# A minibinder for a Pseudanabaena DUF1795 protein

An aspartate stands out among the largely nonpolar strand residues of this site on the DUF1795 domain-containing protein from an unclassified Pseudanabaena. A 64-residue minibinder lays its first helix across the site. All structures and effects on binding described here are computed, not measured.

Target sequence, possibly one domain of the protein: MKADNLQTYSYKSGLFELNIPEGWTPTDNSKTGEAIVLWFDPTKNALITVDIFNAPEGFDNNKMIELLKNFLKNTFGTKPGFFMEDPITQSDGSVQIVWGYLETIDGATDRIQGNSFIETVGNKVSLLTTGVLDQQFDNLREPMTRVINSYKVNASVPLP

Starting binder: ELSEFEIRLIKAFDIGIKLRKLSFLELEHGKPDNWSKENKEFAKKLIKELKEEGRDKQIEELFK

Predicted starting complex, target first:
């Protein structure tokens, strides 16, 4: 079915891959010691981000959950209507937080809904985020689920 | 070209990543007195950039 037009993105070094909707353009903002890639929806309604970095010493599951909570609060906590749902631990040990906020541009207020997933893979921490404008949420739910389910990190590959 | 929505979202992520990097200095290296010269300089750069974005209160919360 052409409705499933996802294509595999493979990070240059082989550190990670995931399936991305056709036509979404990557921007590689990686730095020494940290892989960062963003994908933008050509219709301007969504984005995907991947951020992979080394786990700090003594990094346990509680610190991983706190990192995600603090990251979202620091990133979006000053936005009107910001909320975070309780963390949901997945069967594979990754942790999901659903979040959202309101953005007002030129007098129009739109709601952004996001999903962020944190996991520790070997000595690396991976943070995968999808953000979608509310009016497109139902349309993008199924493709974003396939993106999330396709995401793989190869912890044996060094960071850039 | 990026929409205003995308520009603001990218900026927000950039700020969040900088705050996380600051928090990792304390998590990995303890109190600032114990930081290497390189880590102190890195922290000064991040703090300057974050203050330019009006994040003074969030910086203070990190170092409580």
């Amino acid at each position: 079915m052409k409705a499933d037009n996802l294509q595999t993105y493979s990070y240059k070094s082989g550190l990670f891959e995931l399936n991305i909707p056709e036509g979404w353009t990557p921007t590689d903002n990686s730095k020494t010691g940290e892989a960062i890639v963003l994908w933008f929806d050509p219709t301007k309604n969504a984005l995907i981000t991947v951020d992979i970095f080394n786990a700090p010493e003594g990094f346990d599951n509680n610190k991983m959950i706190e990192l995600l909570k603090n990251f979202l609060k620091n990133t979006f906590g000053t936005k009107p209507g910001f909320f975070m749902e309780d963390p949901i631990t997945q069967s594979d040990g990754s942790v999901q937080i659903v979040w959202g906020y309101l953005e007002t541009i030129d007098g129009a207020t739109d709601r952004i809904q996001g999903n962020s997933f944190i996991e520790t893979v070997g000595n690396k921490v991976s943070l995968l985020t999808t953000g979608v404008l509310d009016q497109q949420f139902d349309n993008l739910r199924e493709p974003m689920t396939r993106v999330i389910n396709s995401y793989k990190v190869n912890a044996s590959v060094p960071l850039p | 070209e990026l929409s205003e929505f995308e520009i603001r979202l990218i900026k927000a992520f950039d700020i969040g990543i900088k705050l996380r990097k600051l928090s990792f200095l304390e998590l990995e290296h303890g109190k600032p007195d114990n930081w290497s010269k390189e880590n102190k300089e890195f922290a000064k750069k991040l703090i300057k950039e974050l203050k330019e974005e009006g994040r003074d209160k969030q910086i203070e919360e990190l170092f409580k």

Each round makes replacements in the baseline, the best binder so far. Replaced residues are in helix 1 unless noted.

Round 1. E28K comes out behind in the prediction. Binder E28 rests against target P56, whereas the lysine finds no lasting partner. Losing that contact may account for the setback, and the starting design remains the baseline.

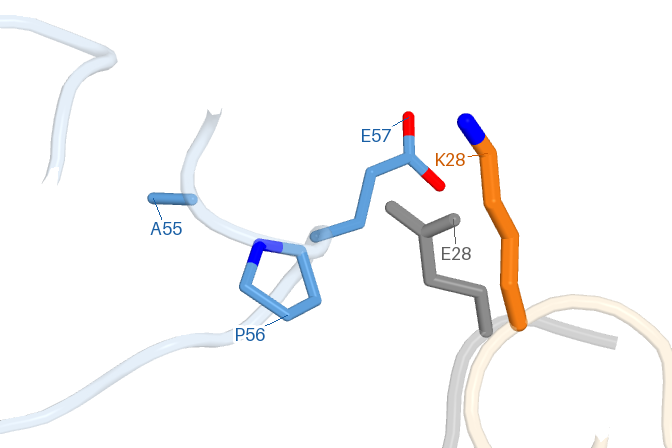
E28K beside target P56 and E57, with the old side chain gray, the new one orange and target residues blue. In every panel, a dashed line is a polar contact in that particular model; a bond that most other predictions lack is treated as absent in the text.

Round 2. E4Q/R20E/L27R falls far behind and is dropped. In the baseline, binder E4 touches target I105, L27 touches target P56, and R20 forms salt bridges with target E34 and D51. The variant cannot be placed reliably. A glutamate facing two acidic residues is a plausible cause, though the three changes are not separated.

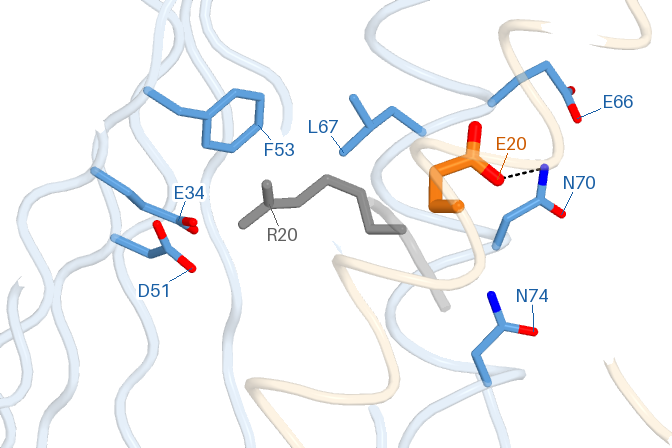
R20E with target E34, D51 and F53.

Round 3. G16A comes out ahead in the prediction. The glycine only grazes target F71 and T75, while alanine sits against both and against N74. In this background, the added methyl probably improves the fit to the target helix, and it may also steady the binder's own. A16 enters the baseline.

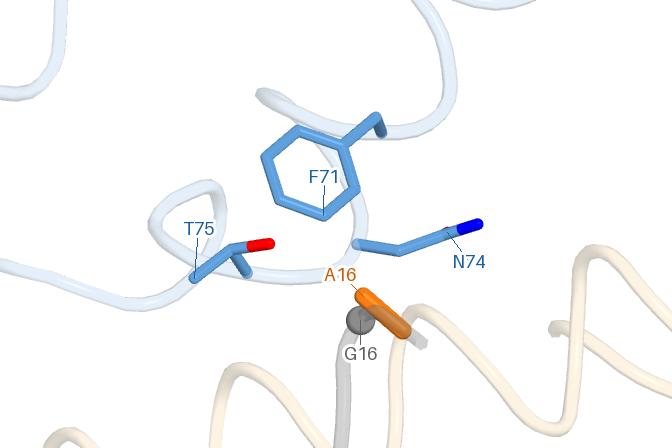
G16A with target F71, N74 and T75.

Round 4. The prediction puts A12P/I17Q/R55S far behind, so the baseline holds. Binder A12 lies at the edge of target T75, I17 meets target I36, and R55, in helix 3, hydrogen-bonds to the backbone of target N74. No dependable arrangement emerges for the variant. Proline may distort the interface helix, but either other replacement could contribute.

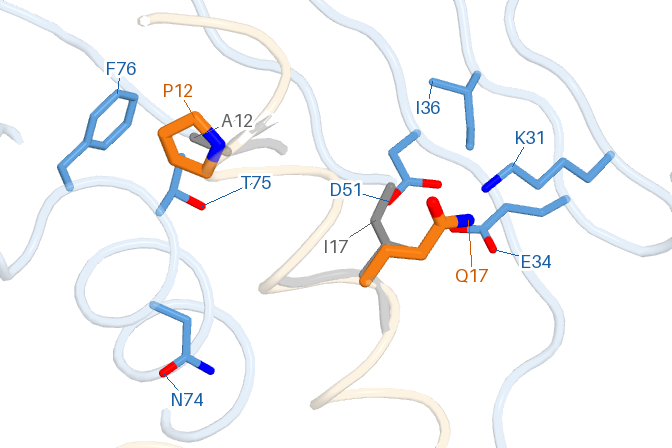
I17Q and A12P laid onto the earlier design's pose, near target I36, T75 and F76.

Round 5. L19F comes out level with the baseline and is not kept. Leucine and phenylalanine both lean on target N74, so the larger ring finds no additional partner. Nearby, binder A12 settles against target T75.

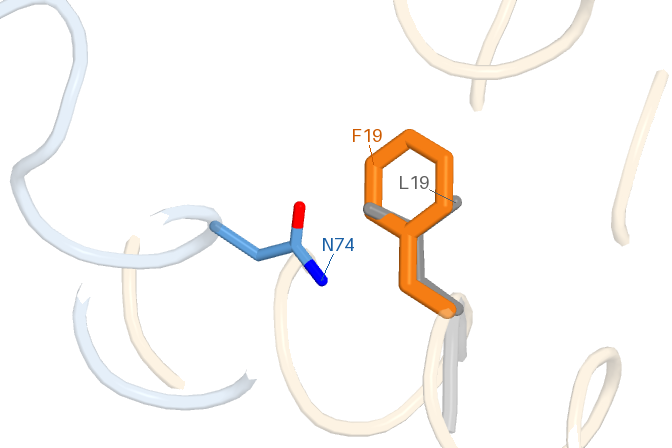
L19F with target N74.

Round 6. With R8K, the design comes out behind. Arginine forms a salt bridge with target E103, though near the like charge of target K79. Lysine instead lies against E103 and hydrogen-bonds to the backbone of target T104. Binder L9 and F13 also lose target F40 and L38, respectively. The exchange appears unfavorable in this baseline, which stays.

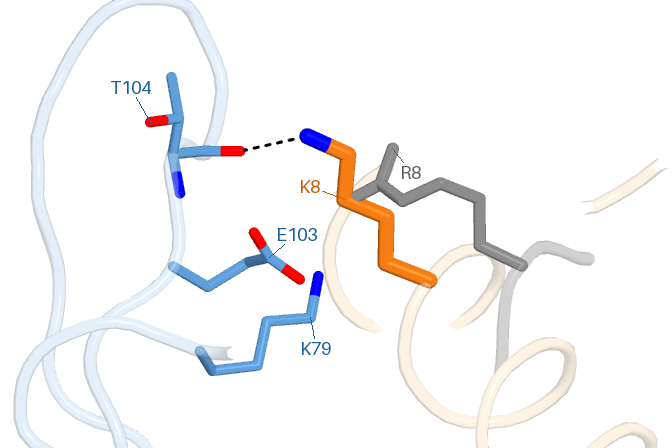
R8K with target K79, E103 and T104.

Round 7. R20Y lands far behind in the prediction and is discarded. Binder R20 pairs with target E34 and D51 while lying along target F53 and L67; with tyrosine, the binder has no convincing placement. This single replacement suggests that the pocket needs arginine's long, positively charged side chain.

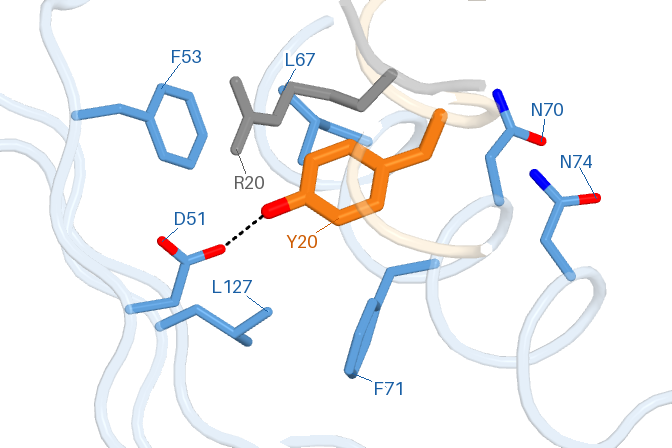
R20Y with target D51, F53 and L67.

Round 8. E6Y/F13Q/R20I comes out far behind, leaving the baseline unchanged. Binder E6 had touched target F40, and F13 had nestled among target L38, T49, F71, T75 and F76. The variant's position is too uncertain to assign contacts. Removing that ring or the R20 salt bridges could each be costly.

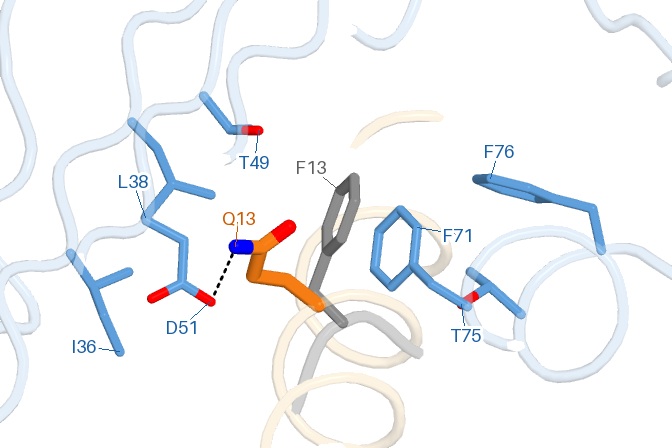
F13Q with target L38, T49, F71 and F76.

Round 9. I17Y leaves the prediction about even and is not adopted. Isoleucine contacts target I36, while tyrosine reaches target loop residues K31 and E34. Elsewhere, binder F13 gains target L47 and binder L9 loses target F76, so gains and losses may cancel.

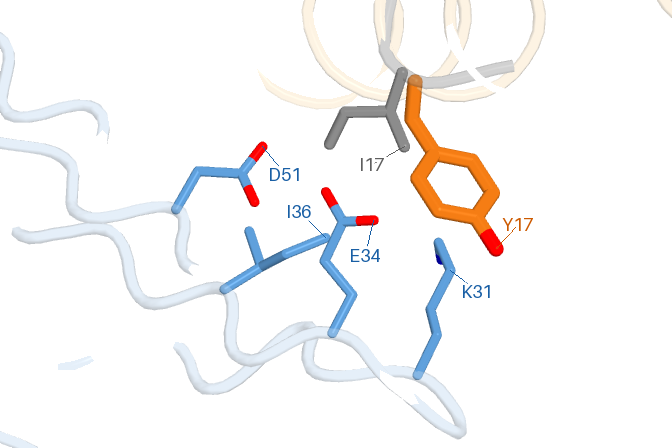
I17Y with target K31, E34 and I36.

Round 10. A12T/L27N finishes far behind and is set aside. Threonine makes fuller contact with target T75 than alanine does, but asparagine gives up leucine's contacts with target P56 and K63. Binder R55 also loses its hydrogen bond to target N74. Lost nonpolar packing and a branched residue in the helix are both possible causes.

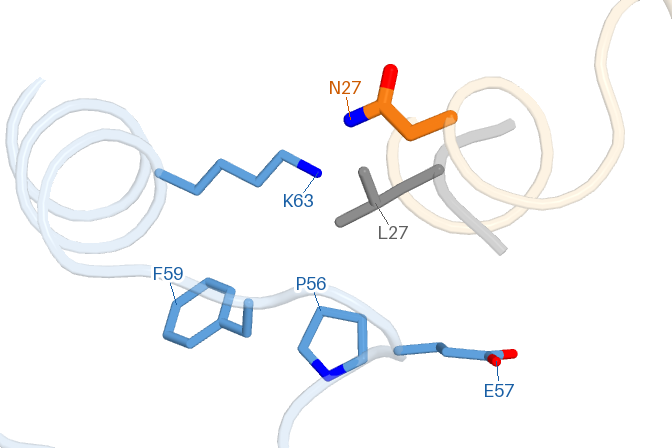
L27N with target P56 and K63.

Round 11. R8K/A16G/L19F comes out ahead in the prediction and becomes the baseline. Binder K8 trades the salt bridge with target E103 for packing there and a hydrogen bond to the target T104 backbone. G16 again only skims target F71 and T75, and F19 stays against target N74. The binder's N-terminal end regains target K44 and I105. Earlier, R8K alone was behind, L19F was level and alanine was ahead of glycine. The replacements therefore seem to depend on one another, in a way the contacts do not explain.

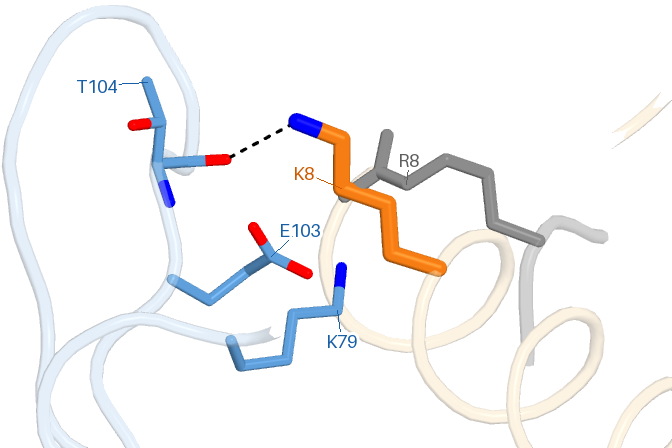
R8K beside target K79, E103 and T104.

Round 12. K8T/F19T drops far behind and is not carried forward. Binder T8 loses target E103 and T104 and scarcely reaches target K79, while T19 still meets target N74. Threonine is probably too short for position 8, although two branched residues could also weaken the helix.

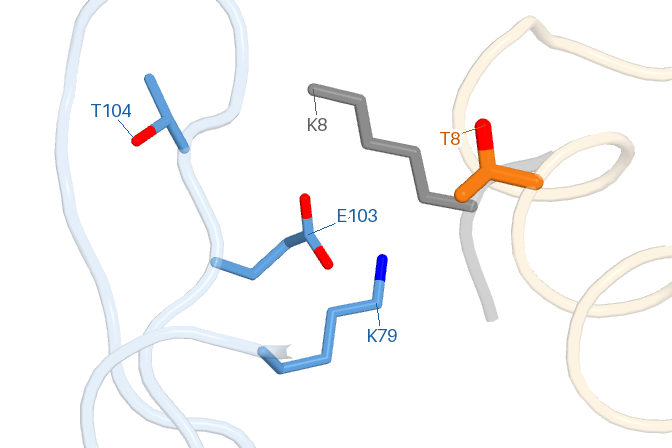
K8T with target K79, E103 and T104.

Round 13. The prediction places G16P/F24N far behind, and the baseline stands. Binder G16 lies near target F71 and T75, and F24 covers target F53, P56 and L67. The variant yields no trustworthy complex. A mid-helix proline or a small polar group on that nonpolar patch could be responsible.

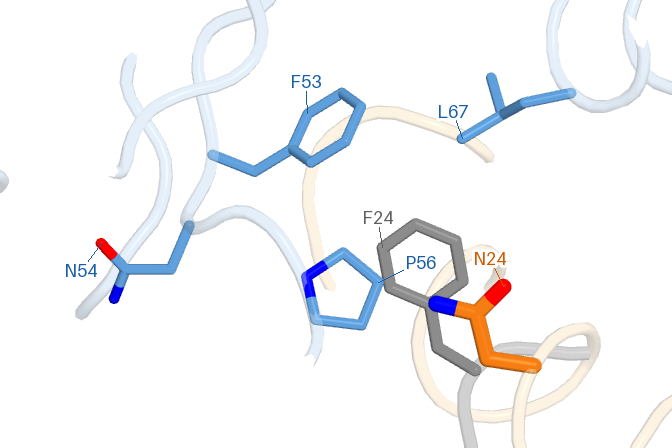
F24N laid onto the earlier design's pose, with target F53, P56 and L67.

Round 14. E1K/G16D comes out roughly level and is not retained. In the binder's N-terminal loop, K1 loses the backbone hydrogen bond to target K44. Unlike glycine, D16 presses against target F71 and hydrogen-bonds to target N74, but it approaches the negative charge of target D51. The binder shifts, which may help accommodate the aspartate.

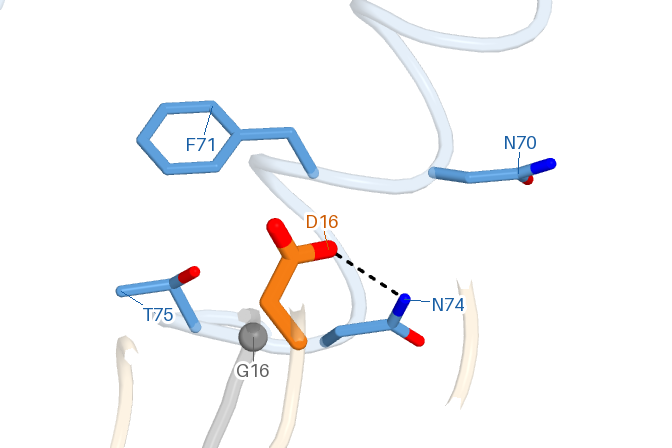
G16D with target F71, N74 and T75.

Round 15. F24M is neither ahead nor behind in the prediction, so F24 stays. Methionine covers target F53, P56 and L67 just as phenylalanine does. This patch seems to need nonpolar bulk, with or without a ring.

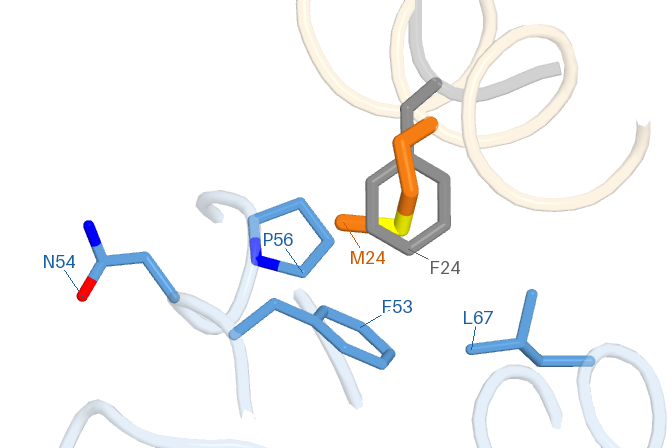
F24M with target F53, P56 and L67.

Round 16. L2V/E28K about matches the baseline and is not kept. In the N-terminal loop, the shorter valine loses leucine's contact with target F40, and K28 only brushes target P56, where glutamate had rested. Binder F5 and L9 pick up target F40, and K8 gains a salt bridge with target E103, perhaps compensating.

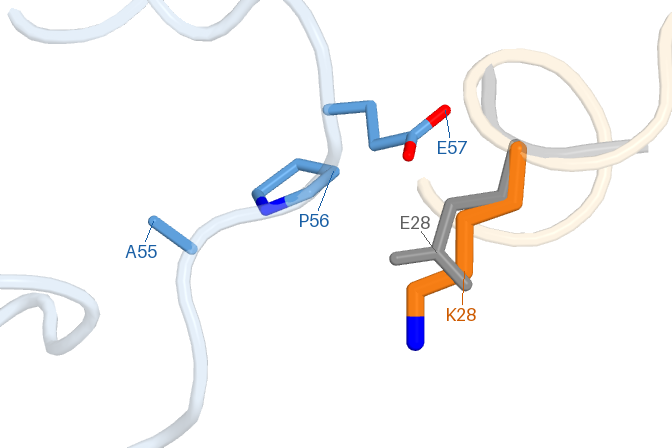
E28K with target A55, P56 and E57.

Round 17. K21Y/Q58E comes out ahead, and both replacements join the baseline. Binder K21 had paired with target E34 while sitting near the positive target K31. Tyrosine hydrogen-bonds to both and lies against E34. In helix 3, Q58 grazes target N74 and T78, and E58 only T78. Relief of repulsion at position 21 is a plausible explanation, but neither replacement is tested alone.

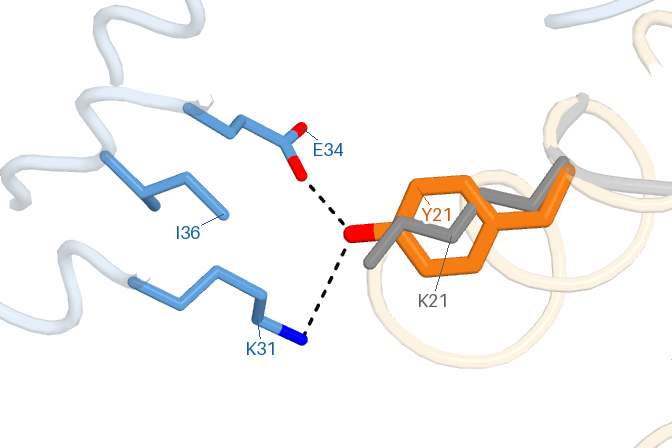
K21Y with target K31, E34 and I36.

Round 18. F5M/E6T/L9H comes out behind in the prediction and is dropped. Binder M5 keeps target N45, I105, I112 and L133 but loses K44 and A46. T6 keeps target F40 and loses the salt bridge with target K44. H9 retains target L47 and F76 and adds a hydrogen bond to target Y101, which apparently does not offset the losses. Binder F13 also loses target F76 and T129.

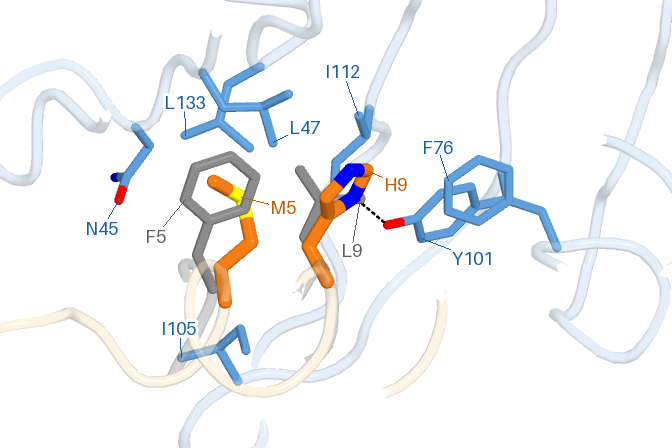
F5M and L9H with target L47, F76, Y101 and I112.

The best design is that of round 17. It carries R8K/L19F/K21Y/Q58E and comes out far ahead of the start in the prediction, with a confidently modelled interface.

Final binder: ELSEFEIKLIKAFDIGIKFRYLSFLELEHGKPDNWSKENKEFAKKLIKELKEEGRDKEIEELFK

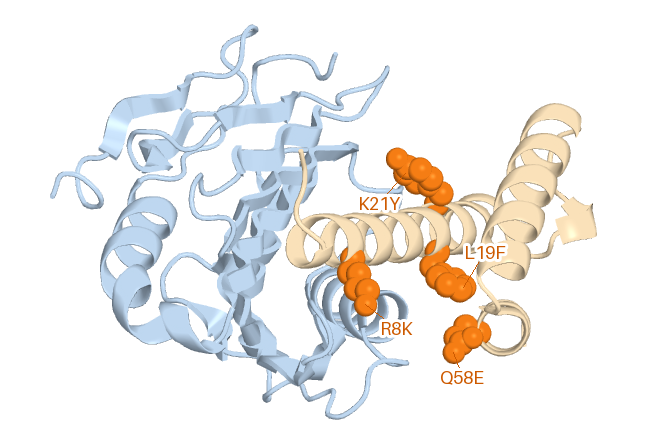
The final complex, with the target pale blue, the binder pale orange and side chains that differ from the start as orange spheres.

The predictions favor an unbroken helix with a nonpolar face. Binder F5 sits against target I105, I112 and L133, L9 against target L47 and F76, and F13 against target T49, F71 and F76. Phenylalanine or methionine at binder position 24 covers target F53, P56 and L67, while binder L27 and E28 also rest on P56. Support for positions 5, 9, 13 and 27 comes only from contacts and combined replacements.

Among the polar positions, the clearest predicted preference is for binder R20, facing target E34 and D51. Position 8 suits a long basic side chain reaching target E103, with the choice of lysine or arginine apparently tied to binder positions 16 and 19. Tyrosine at position 21, bridging target K31 and E34, is favored in company with binder E58. The predictions argue against replacing R20 and, less directly, against prolines in helix 1, a short residue at position 8, and polar residues at positions 13, 24 and 27.